Designing an antibody Fv against Hfq

The starting design is an antibody Fv that has no reliably predicted placement on its target, the bacterial RNA-binding protein Hfq.

Starting design: VH: EVQLVQSGAEVKKPGASVKVSCKASGYTSTVSNMHWVRQAPGQGLEWIGGILGRDGKPIYRRKFQGRVTMTADTSTSTVYMELSSLRSEDTAVYYCARSRRSVFPYWGQGTLVTVSS VL: DVQVTQSPSSLSASVGDRVTITCRSSQSFLFQNYNDDFSWYLHKPGKAPQLLIYEGSNRASGVPDRFSGSGSGTDFTLTISSLQPEDFATYYCMQLGDDPDTFGQGTKVEIK

Target: MSKGSQNNVQDVFLNIIRRDKVPVTIFLVNGVKLQGTVIAFDNFAVMLKNHVVQMIYKHAISTVMPSRTVQLYSAPDEEEGVPST

Predicted structure:
Amino acid sequence: MSKGSQNNVQDVFLNIIRRDKVPVTIFLVNGVKLQGTVIAFDNFAVMLKNHVVQMIYKHAISTVMPSRTVQLYSAPDEEEGVPST
Amino acid sequence: EVQLVQSGAEVKKPGASVKVSCKASGYTSTVSNMHWVRQAPGQGLEWIGGILGRDGKPIYRRKFQGRVTMTADTSTSTVYMELSSLRSEDTAVYYCARSRRSVFPYWGQGTLVTVSS
Amino acid sequence: DVQVTQSPSSLSASVGDRVTITCRSSQSFLFQNYNDDFSWYLHKPGKAPQLLIYEGSNRASGVPDRFSGSGSGTDFTLTISSLQPEDFATYYCMQLGDDPDTFGQGTKVEIK
């Protein structure tokens, strides 16, 4: 059984990238892009760290692009991604 | 499945160095996200450092900075930990572990390193 | 630096007892502790450590139902609902930190 009740997909995604320190590119709605790691978030904002720590309001974000694939619902001791060869 | 196989036990004198290997096998042959953890007799688990991320850059616990070197050989899927200037308190079982999702689901069998006069 | 303290350091219990081990983090302000940053490991002499609980409360594959993890704030708990003979081991919590990650000092569970 997957993790009990599902919170919203946004919170699941952001928590995984925060917890795992996944480098991300955040695209703002005004066309600016920012790179760093997410160190915290709440319902309204994301804290992004690079050489400084920036608060970014969620309504200003169009996309959060992780630098690598994020596994949303798999257990850590499940077999790692098997190559399709 | 991921299997981590470590080199055999070592006996060293104070001041020497030891190099422990950890060979990864299974579907992934990457050497990323590999860590070293030790347990000295009567002590708890102690993280030493790891080779993390895209560039294979090692990160070391401050206590070991300057004495430890972690390297990887992608062609053999093997990671190495070399600890220099050995002291008797470095006597321990040394484990390699692979992290996934920020936890350690995969561990090597351990390598006993004994440092004695 | 984040410090993680387990209690108790050791305990003795009988088969069938409920056992509770607590892990306390020194960090609790600006970026509040996330439950998902805590995990639990079992370690028996002569064997590799074994992941029991990840992301605060999820059991790893093959871990029996008697093991559960919970917590909030600075206090995180591993509970063994009915201790079995094979549960004689040392238990470690781990908290993710700003490199390095931090193991607690361990709790030795001895069966009377």
């Amino acid at each position: 059984m997957s993790k009990g009740s599902q919170n919203n997909v946004q919170d699941v995604f952001l928590n995984i990238i925060r917890r795992d320190k996944v480098p991300v590119t955040i695209f703002l709605v005004n066309g600016v892009k920012l790179q760093g790691t997410v160190i915290a978030f709440d319902n309204f904002a994301v804290m992004l760290k690079n050489h400084v720590v920036q608060m970014i309001y969620k309504h200003a974000i169009s996309t959060v692009m992780p630098s690598r694939t994020v596994q949303l619902y798999s257990a850590p001791d499940e077999e790692e991604g098997v190559p399709s060869t | 499945e991921v299997q981590l196989v470590q080199s055999g036990a070592e006996v060293k004198k104070p001041g020497a160095s030891v190099k422990v290997s950890c060979k990864a096998s299974g579907y992934t042959s990457t050497v990323s996200n590999m860590h070293w953890v030790r347990q000295a007799p009567g002590q708890g688990l102690e993280w030493i450092g790891g080779i993390l991320g895209r560039d294979g850059k090692p990160i070391y616990r401050r206590k070991f900075q300057g004495r430890v070197t972690m390297t990887a050989d992608t062609s053999t899927s093997t990671v190495y930990m070399e600890l220099s200037s050995l002291r008797s308190e470095d006597t321990a079982v040394y484990y390699c572990a692979r992290s996934r999702r920020s936890v350690f689901p995969y561990w090597g069998q351990g390598t006993l390193v004994t440092v004695s006069s | 630096d984040v410090q993680v303290t387990q209690s108790p350091s050791s305990l003795s219990a009988s088969v069938g007892d409920r056992v509770t081990i607590t892990c306390r983090s020194s960090q609790s302000f600006l970026f509040q502790n996330y439950n998902d940053d805590f995990s639990w490991y079992l370690h028996k002499p002569g064997k590799a450590p074994q992941l029991l609980i990840y992301e605060g409360s999820n059991r790893a594959s093959g871990v029996p139902d008697r093991f559960s993890g919970s917590g909030s704030g600075t206090d995180f708990t591993l509970t063994i609902s009915s201790l079995q003979p094979e549960d004689f081991a040392t238990y470690y919590c781990m908290q993710l930190g700003d490199d390095p990650d931090t193991f607690g000092q361990g709790t030795k569970v001895e069966i009377k």

All structures and binding effects here are model predictions, so experiments might show something different. Binder residues carry H: for the heavy chain or L: for the light chain and are numbered sequentially along each, while residues without a prefix belong to Hfq. Each variant is built on the incumbent, the best design so far, and compared with it.

Variant 1. If H:S99L and H:S102G are made, binding to the target is likely to be better. The binder now has a defined placement, with CDR-H3 beside a charged stretch of Hfq: H:Leu99 rests against Lys21, and H:Gly102 grazes Arg19 and Asp20. Leucine may suit the hydrocarbon stem of the lysine, and glycine may let the loop come closer, though their effects cannot be separated. Both are carried forward.

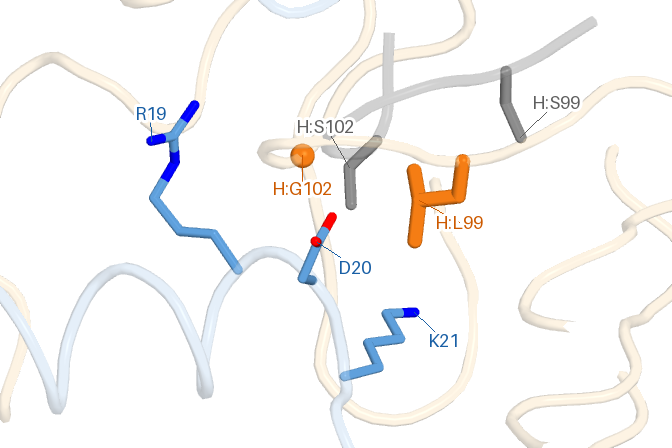
H:S102G and H:S99L beside Arg19, Asp20 and Lys21, with old side chains in gray, new ones in orange and target residues in blue. In every panel, a dashed line is a polar contact in that particular model; the text follows the consensus of the predictions, so the two can differ.

Variant 2. Put simply, H:T28Y, H:R101Y and L:D37Y are predicted to make this binder stick far less tightly. In the incumbent, H:Thr28 touches Gly81, H:Arg101 hydrogen-bonds to Arg19, Asp20 and Ser74, and L:Asp37 forms a salt bridge with Arg18. The variant cannot be placed reliably, so its contacts are unknown. Removing the charge that pairs with Arg18 is one plausible cause. The incumbent stays.

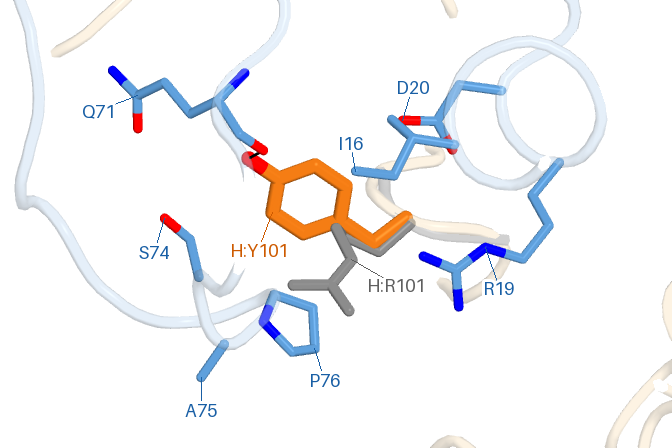
H:R101Y, shown with Ile16, Arg19, Asp20, Ser74 and Pro76.

Variant 3. The likely effect of H:R54D, H:R101Y and L:D99E is that binding gets stronger. H:Tyr101 keeps the main-chain hydrogen bonds to Arg19 and Asp20, lies against Ile16, Ser74, Ala75 and Pro76, and bonds to the backbone of Gln71. An aromatic ring plausibly suits this largely nonpolar patch. Next door, the H:Gly102 backbone gains a bond to Asp20. L:Glu99 preserves a salt bridge with Lys49, and H:54 has no lasting contact before or after. All three mutations enter the incumbent, which suggests that H:R101Y alone does not explain variant 2.

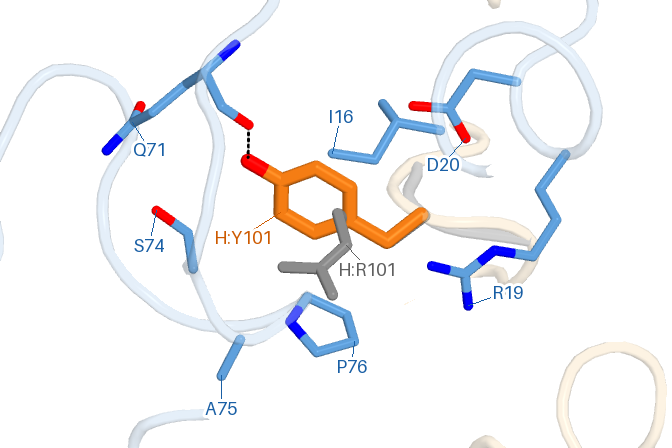
H:R101Y among Ile16, Arg19, Asp20, Gln71, Ser74, Ala75 and Pro76.

Variant 4. If the binder takes on H:S32Y, L:Q32E and L:P100S, its engagement with the target will likely be preserved. H:Tyr32 leans on Arg68 as the serine does, L:Glu32 gives up the glutamine's contact with Phe41, and L:100 stays clear of the target. Elsewhere, L:Glu99 settles against Lys49, while H:Arg98 loses its salt bridge with Glu80. Gains and losses may cancel, and the mutations are not kept.

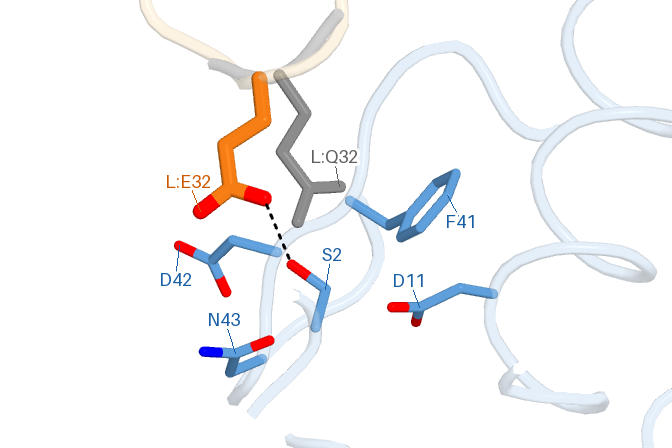
L:Q32E, shown with Asp11, Phe41, Asp42 and Asn43.

Variant 5. Should the binder carry H:N33D, H:L52I and L:Q32E, its affinity for the target is expected to fall. H:Asp33 trades a hydrogen bond to the Asp20 backbone for a salt bridge with Arg68. H:Ile52 still covers Lys21 and Pro23 but loses a main-chain bond to Arg68, and L:Glu32 again leaves Phe41. New charge pairs, including L:Asp36 with Arg19, apparently do not repay the losses. The incumbent is unchanged.

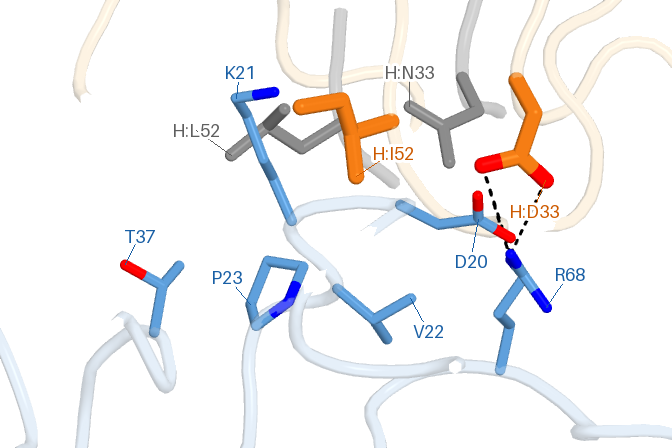
H:L52I and H:N33D near Asp20, Lys21, Pro23 and Arg68.

Variant 6. With H:Y27N, H:T28I and H:R98S in place, the target is predicted to be engaged less well than by the incumbent. All three original residues meet Glu80 in the acidic tail of Hfq. H:Asn27 still hydrogen-bonds to that residue, but H:Ile28 loses touch, and the short, neutral H:Ser98 cannot replace the arginine's salt bridge. A looser hold on the tail probably contributes, and the variant is set aside.

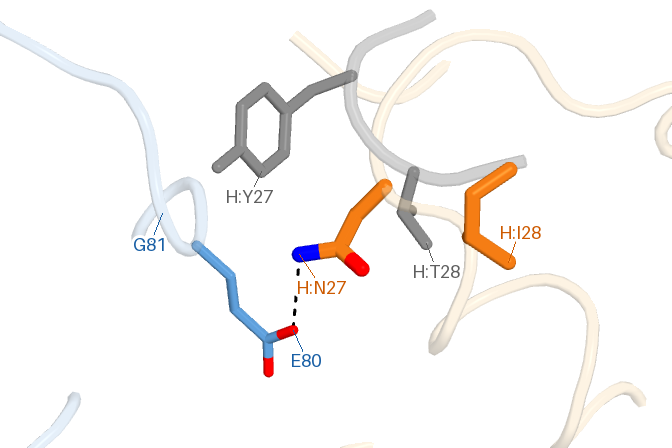
H:Y27N and H:T28I, shown with Glu80 and Gly81.

Variant 7. If H:N33A, H:L52I and L:P100S are made, binding is likely to be better. H:Ala33 gives up the bond to Asp20 and only brushes Arg68, H:Ile52 stays on Lys21 and Pro23, and L:Ser100 just reaches Lys21. L:Glu99 nestles against Lys49 as L:Asp98 loses its salt bridge there. These contacts do not readily explain the gain. Since variant 5 shares H:L52I, its setback now seems more likely to come from H:N33D or L:Q32E. Variant 7 becomes the incumbent.

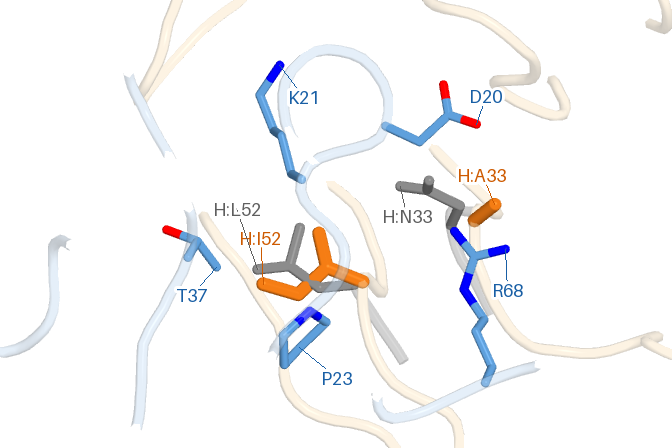
H:L52I and H:N33A near Asp20, Lys21, Pro23 and Arg68.

Variant 8. Put simply, H:L99Y, L:L96I and L:D98N make the modelled binder stick less tightly. H:Tyr99 remains against Asp20 and adds hydrogen bonds to Lys21 and the Arg19 backbone, while L:Ile96 and L:Asn98 retain their contacts with Arg19 and Ile39, respectively. However, H:Tyr101 loses its own main-chain bond to Arg19. The larger ring at H:99 may disturb the loop's fit, so extra hydrogen bonds need not help. None of the mutations is kept.

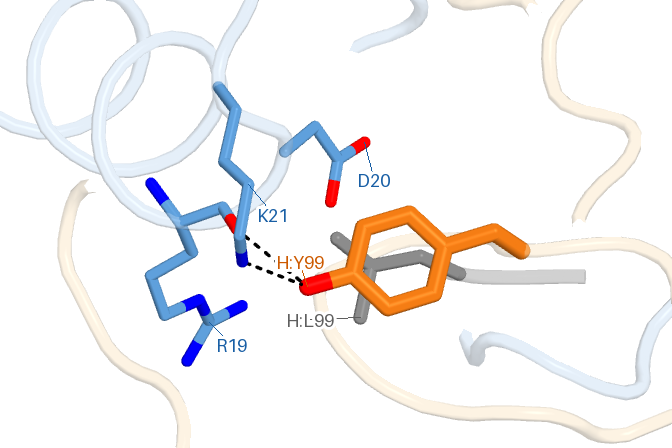
H:L99Y beside Arg19, Asp20 and Lys21.

Variant 9. The likely effect of H:I52S, H:R98K and L:S100K is that binding gets weaker. H:Ser52 gains hydrogen bonds to Asp20 and Arg68 but no longer covers Pro23. H:Lys98 maintains the salt bridge with Glu80, and L:Lys100 only skims Lys21, as the serine does. Losing nonpolar contact with the proline is a reasonable explanation, though placing one lysine near another could also cost something. The incumbent stands.

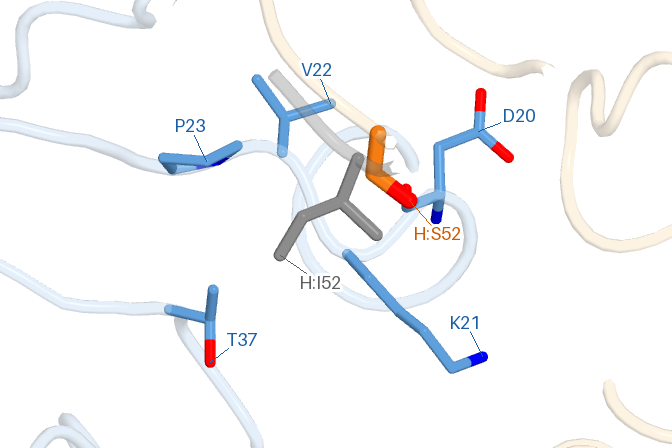
H:I52S, shown with Asp20, Lys21, Val22 and Pro23.

Variant 10. If the binder takes on H:Y27L, H:R100E and L:D98S, its engagement will likely be impaired. H:Arg100 hydrogen-bonds to Gln71 and to the backbone of Ala75, Pro76 and Glu78, whereas H:Glu100 merely grazes Asp20. A carboxylate cannot donate such bonds and probably repels the acidic tail; the bridge from H:Arg98 to Glu80 disappears too. H:Leu27 loses only a faint contact with Glu80, and L:Ser98 stays on Ile39. The variant is dropped.

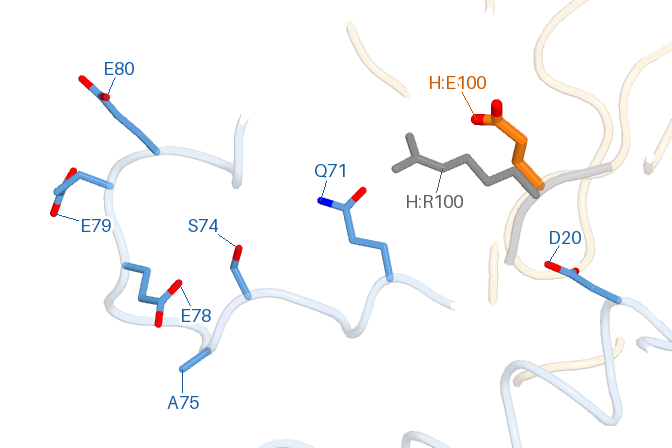
H:R100E, shown with Asp20, Gln71, Ala75, Glu78 and Glu80.

Variant 11. Should the binder carry H:S32Y and L:Q32E, its predicted affinity will fall. H:Tyr32 makes fuller contact with Arg68 than the serine, but L:Glu32 loses the glutamine's contact with Asp42, perhaps through repulsion between the acids. The same pair is tolerated in variant 4, so its effect seems to depend on the surrounding design. The incumbent stays.

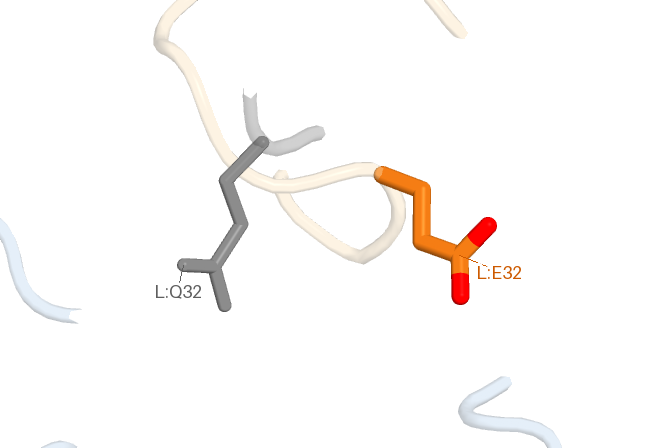
L:Q32E with the old binder laid onto the new pose and no target residue near enough to be drawn.

Variant 12. With H:Y101R, L:L96A and L:S100P in place, computed engagement is far worse than the incumbent's. H:Arg101 still reaches Asp20, Ser74 and Pro76 but lacks the tyrosine's contacts with Ile16, Arg19, Gln71 and Ala75. L:Ala96 stays against Arg19. L:Pro100 loses its light touch on Lys21, and nearby L:Gly97 and L:Asp98 let go of Lys21 and Ile39, respectively. The two reversions may together unsettle both CDR3 loops, and nothing is carried forward.

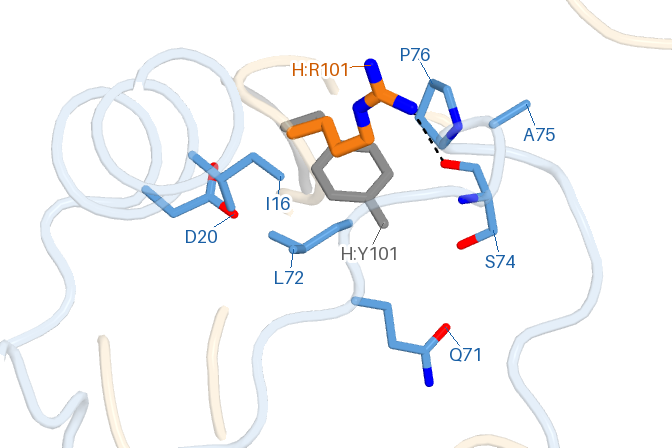
H:Y101R among Ile16, Asp20, Gln71, Ser74, Ala75 and Pro76.

Variant 13. If H:A33D, H:V103I and L:Y34W are made, binding is likely to be poorer. L:Tyr34 lies against Arg18 and Ala40 and bonds to the Phe41 backbone, while the bulkier tryptophan, which has no hydroxyl, finds no stable contact. H:Ile103 stays on Pro76, but H:Arg100 loses its bonds to Gln71 and Ala75. As in variant 5, a salt bridge from H:Asp33 to Arg68 seems unable to offset the losses. The incumbent is retained.

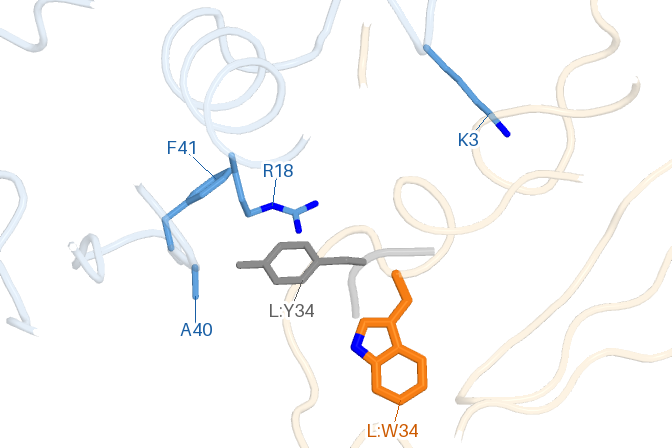
L:Y34W, shown with Lys3, Arg18, Ala40 and Phe41.

Variant 14. Put simply, H:I52V, H:Y106N and L:L96A are expected to make this binder stick more tightly. Every new side chain is smaller, yet H:Val52 still covers Lys21 and Pro23, and L:Ala96 still meets Arg19. H:Asn106 gives up the tyrosine's hold on Asp77 and lightly touches Glu79. Elsewhere, H:Trp47 reaches Lys21, H:Asp54 pairs backbone to backbone with Ser67, and L:Gln32 bonds to Asp11. Less bulk may let the surfaces settle together, although no single mutation can be credited. This is the new incumbent.

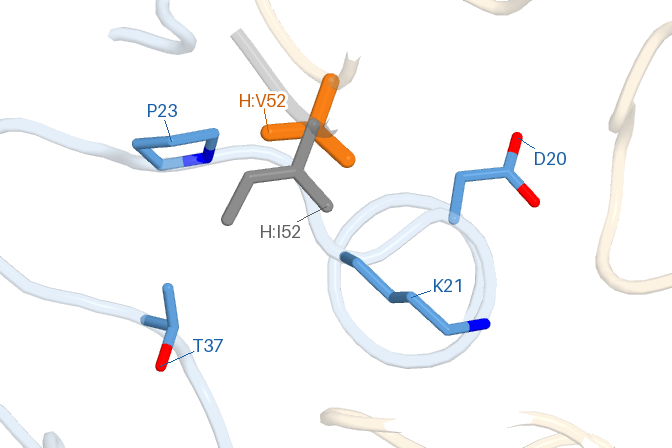
H:I52V near Asp20, Lys21, Pro23 and Thr37.

Variant 15. The likely effect of H:S32W, L:N33T and L:E99Y is that binding gets much weaker. L:Tyr99 still lies against Lys49 but cannot form the glutamate's salt bridge. L:Thr33 loses the asparagine's contacts with Asn15 and Phe41, while L:Phe31 leaves Arg18 and L:Gln32 loses its bond to Asp11. H:Trp32, like the serine, hardly meets Arg68. The damage therefore seems to lie mainly in the light chain, and the variant is discarded.

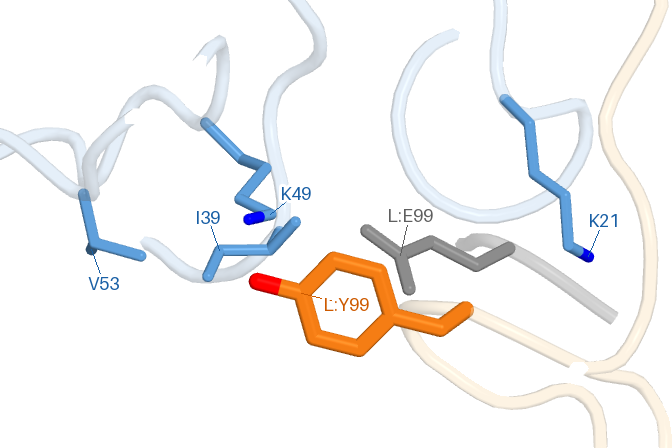
L:E99Y, shown with Lys21, Ile39, Lys49 and Val53.

Variant 16. If the binder takes on L:Q32I, L:A96P and L:D101T, its engagement will likely be impaired. The nonpolar L:Ile32 cannot reproduce the glutamine's hydrogen bonds to Asp11 and the Asn43 backbone. L:Pro96 makes only glancing contact with Arg19, and the neutral L:Thr101 forfeits a salt bridge with Lys21. Each mutation removes or loosens a contact, so any of them could contribute. The incumbent holds.

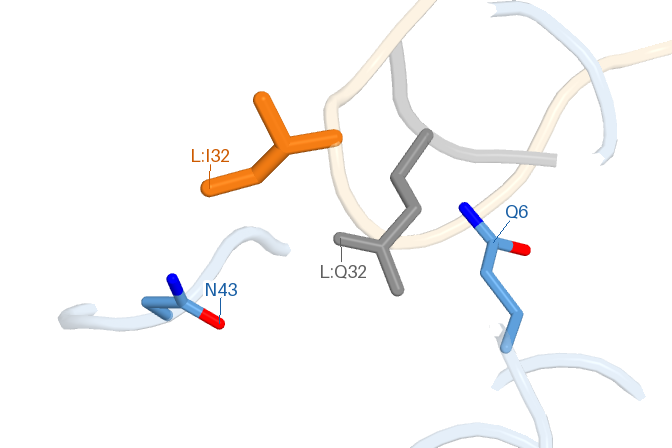
L:Q32I near Gln6 and Asn43, with the old binder laid onto the new pose.

Variant 17. Should the binder carry H:G102Y, L:F31N and L:N35Y, its affinity is predicted to fall sharply. In the incumbent, the H:Gly102 backbone bonds to Asp20, L:Phe31 rests on Arg18 and Ala40, and L:Asn35 has no regular partner. The variant has no dependable placement from which to read contacts. A ring may not fit where the glycine sits, and removing the phenylalanine may cost a useful nonpolar surface. The mutations are not kept.

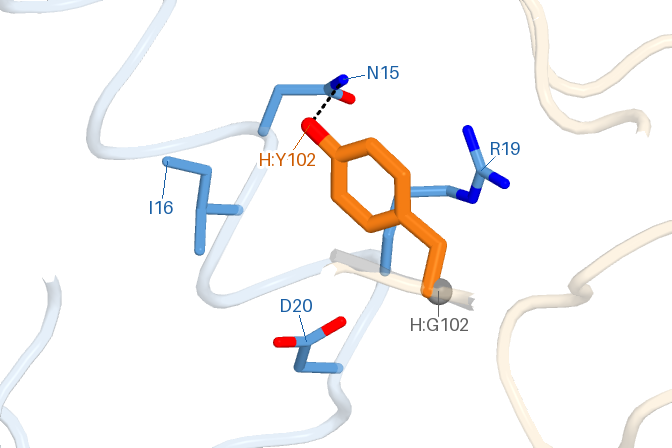
H:G102Y, shown with Asn15, Ile16, Arg19 and Asp20.

The best design overall is variant 14, which has a confidently modelled interface and is predicted to bind far better than the start. It carries H:N33A, H:L52V, H:R54D, H:S99L, H:R101Y, H:S102G, H:Y106N, L:L96A, L:D99E and L:P100S.

Final design: VH: EVQLVQSGAEVKKPGASVKVSCKASGYTSTVSAMHWVRQAPGQGLEWIGGIVGDDGKPIYRRKFQGRVTMTADTSTSTVYMELSSLRSEDTAVYYCARLRYGVFPNWGQGTLVTVSS VL: DVQVTQSPSSLSASVGDRVTITCRSSQSFLFQNYNDDFSWYLHKPGKAPQLLIYEGSNRASGVPDRFSGSGSGTDFTLTISSLQPEDFATYYCMQAGDESDTFGQGTKVEIK

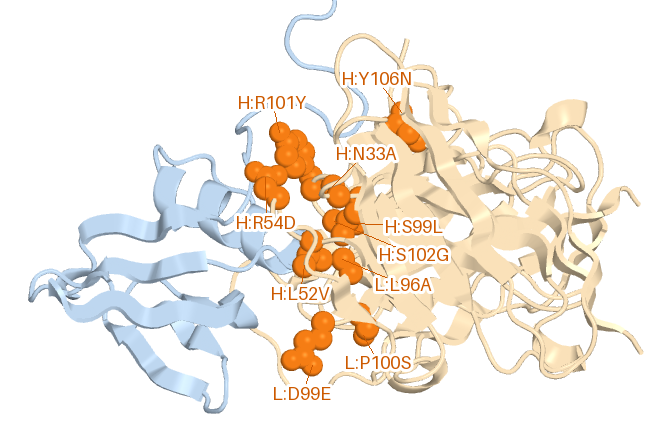
The final complex, with Hfq in pale blue, the binder in pale orange and side chains that differ from the start as orange spheres.

What Hfq wants from a binder has to be inferred from mutations made in groups. The predictions favor a CDR-H3 that spans the helix around Arg19 and Asp20 and the stretch from Gln71 into the acidic tail. That means leucine at H:99, tyrosine at H:101 against Ile16 and Pro76, and glycine at H:102, with arginines at H:98 and H:100, both of which pair with Glu79 in the final model. Compact nonpolar side chains are favored at H:52, over Lys21 and Pro23, and at L:96, against Arg19.

On the light chain, the predictions favor acids facing the target's basic residues: L:Asp37 with Arg18, L:Glu55 with Arg19, L:Asp101 with Lys21 and L:Glu99 with Lys49. CDR-L1 fares best with its aromatic L:Phe31 and L:Tyr34 and its neutral amides L:Gln32 and L:Asn33. The predictions argue against bulky rings at H:99 or H:102, against acids at H:33, H:100 or L:32, and against giving up these established contacts for a new hydrogen bond or salt bridge elsewhere.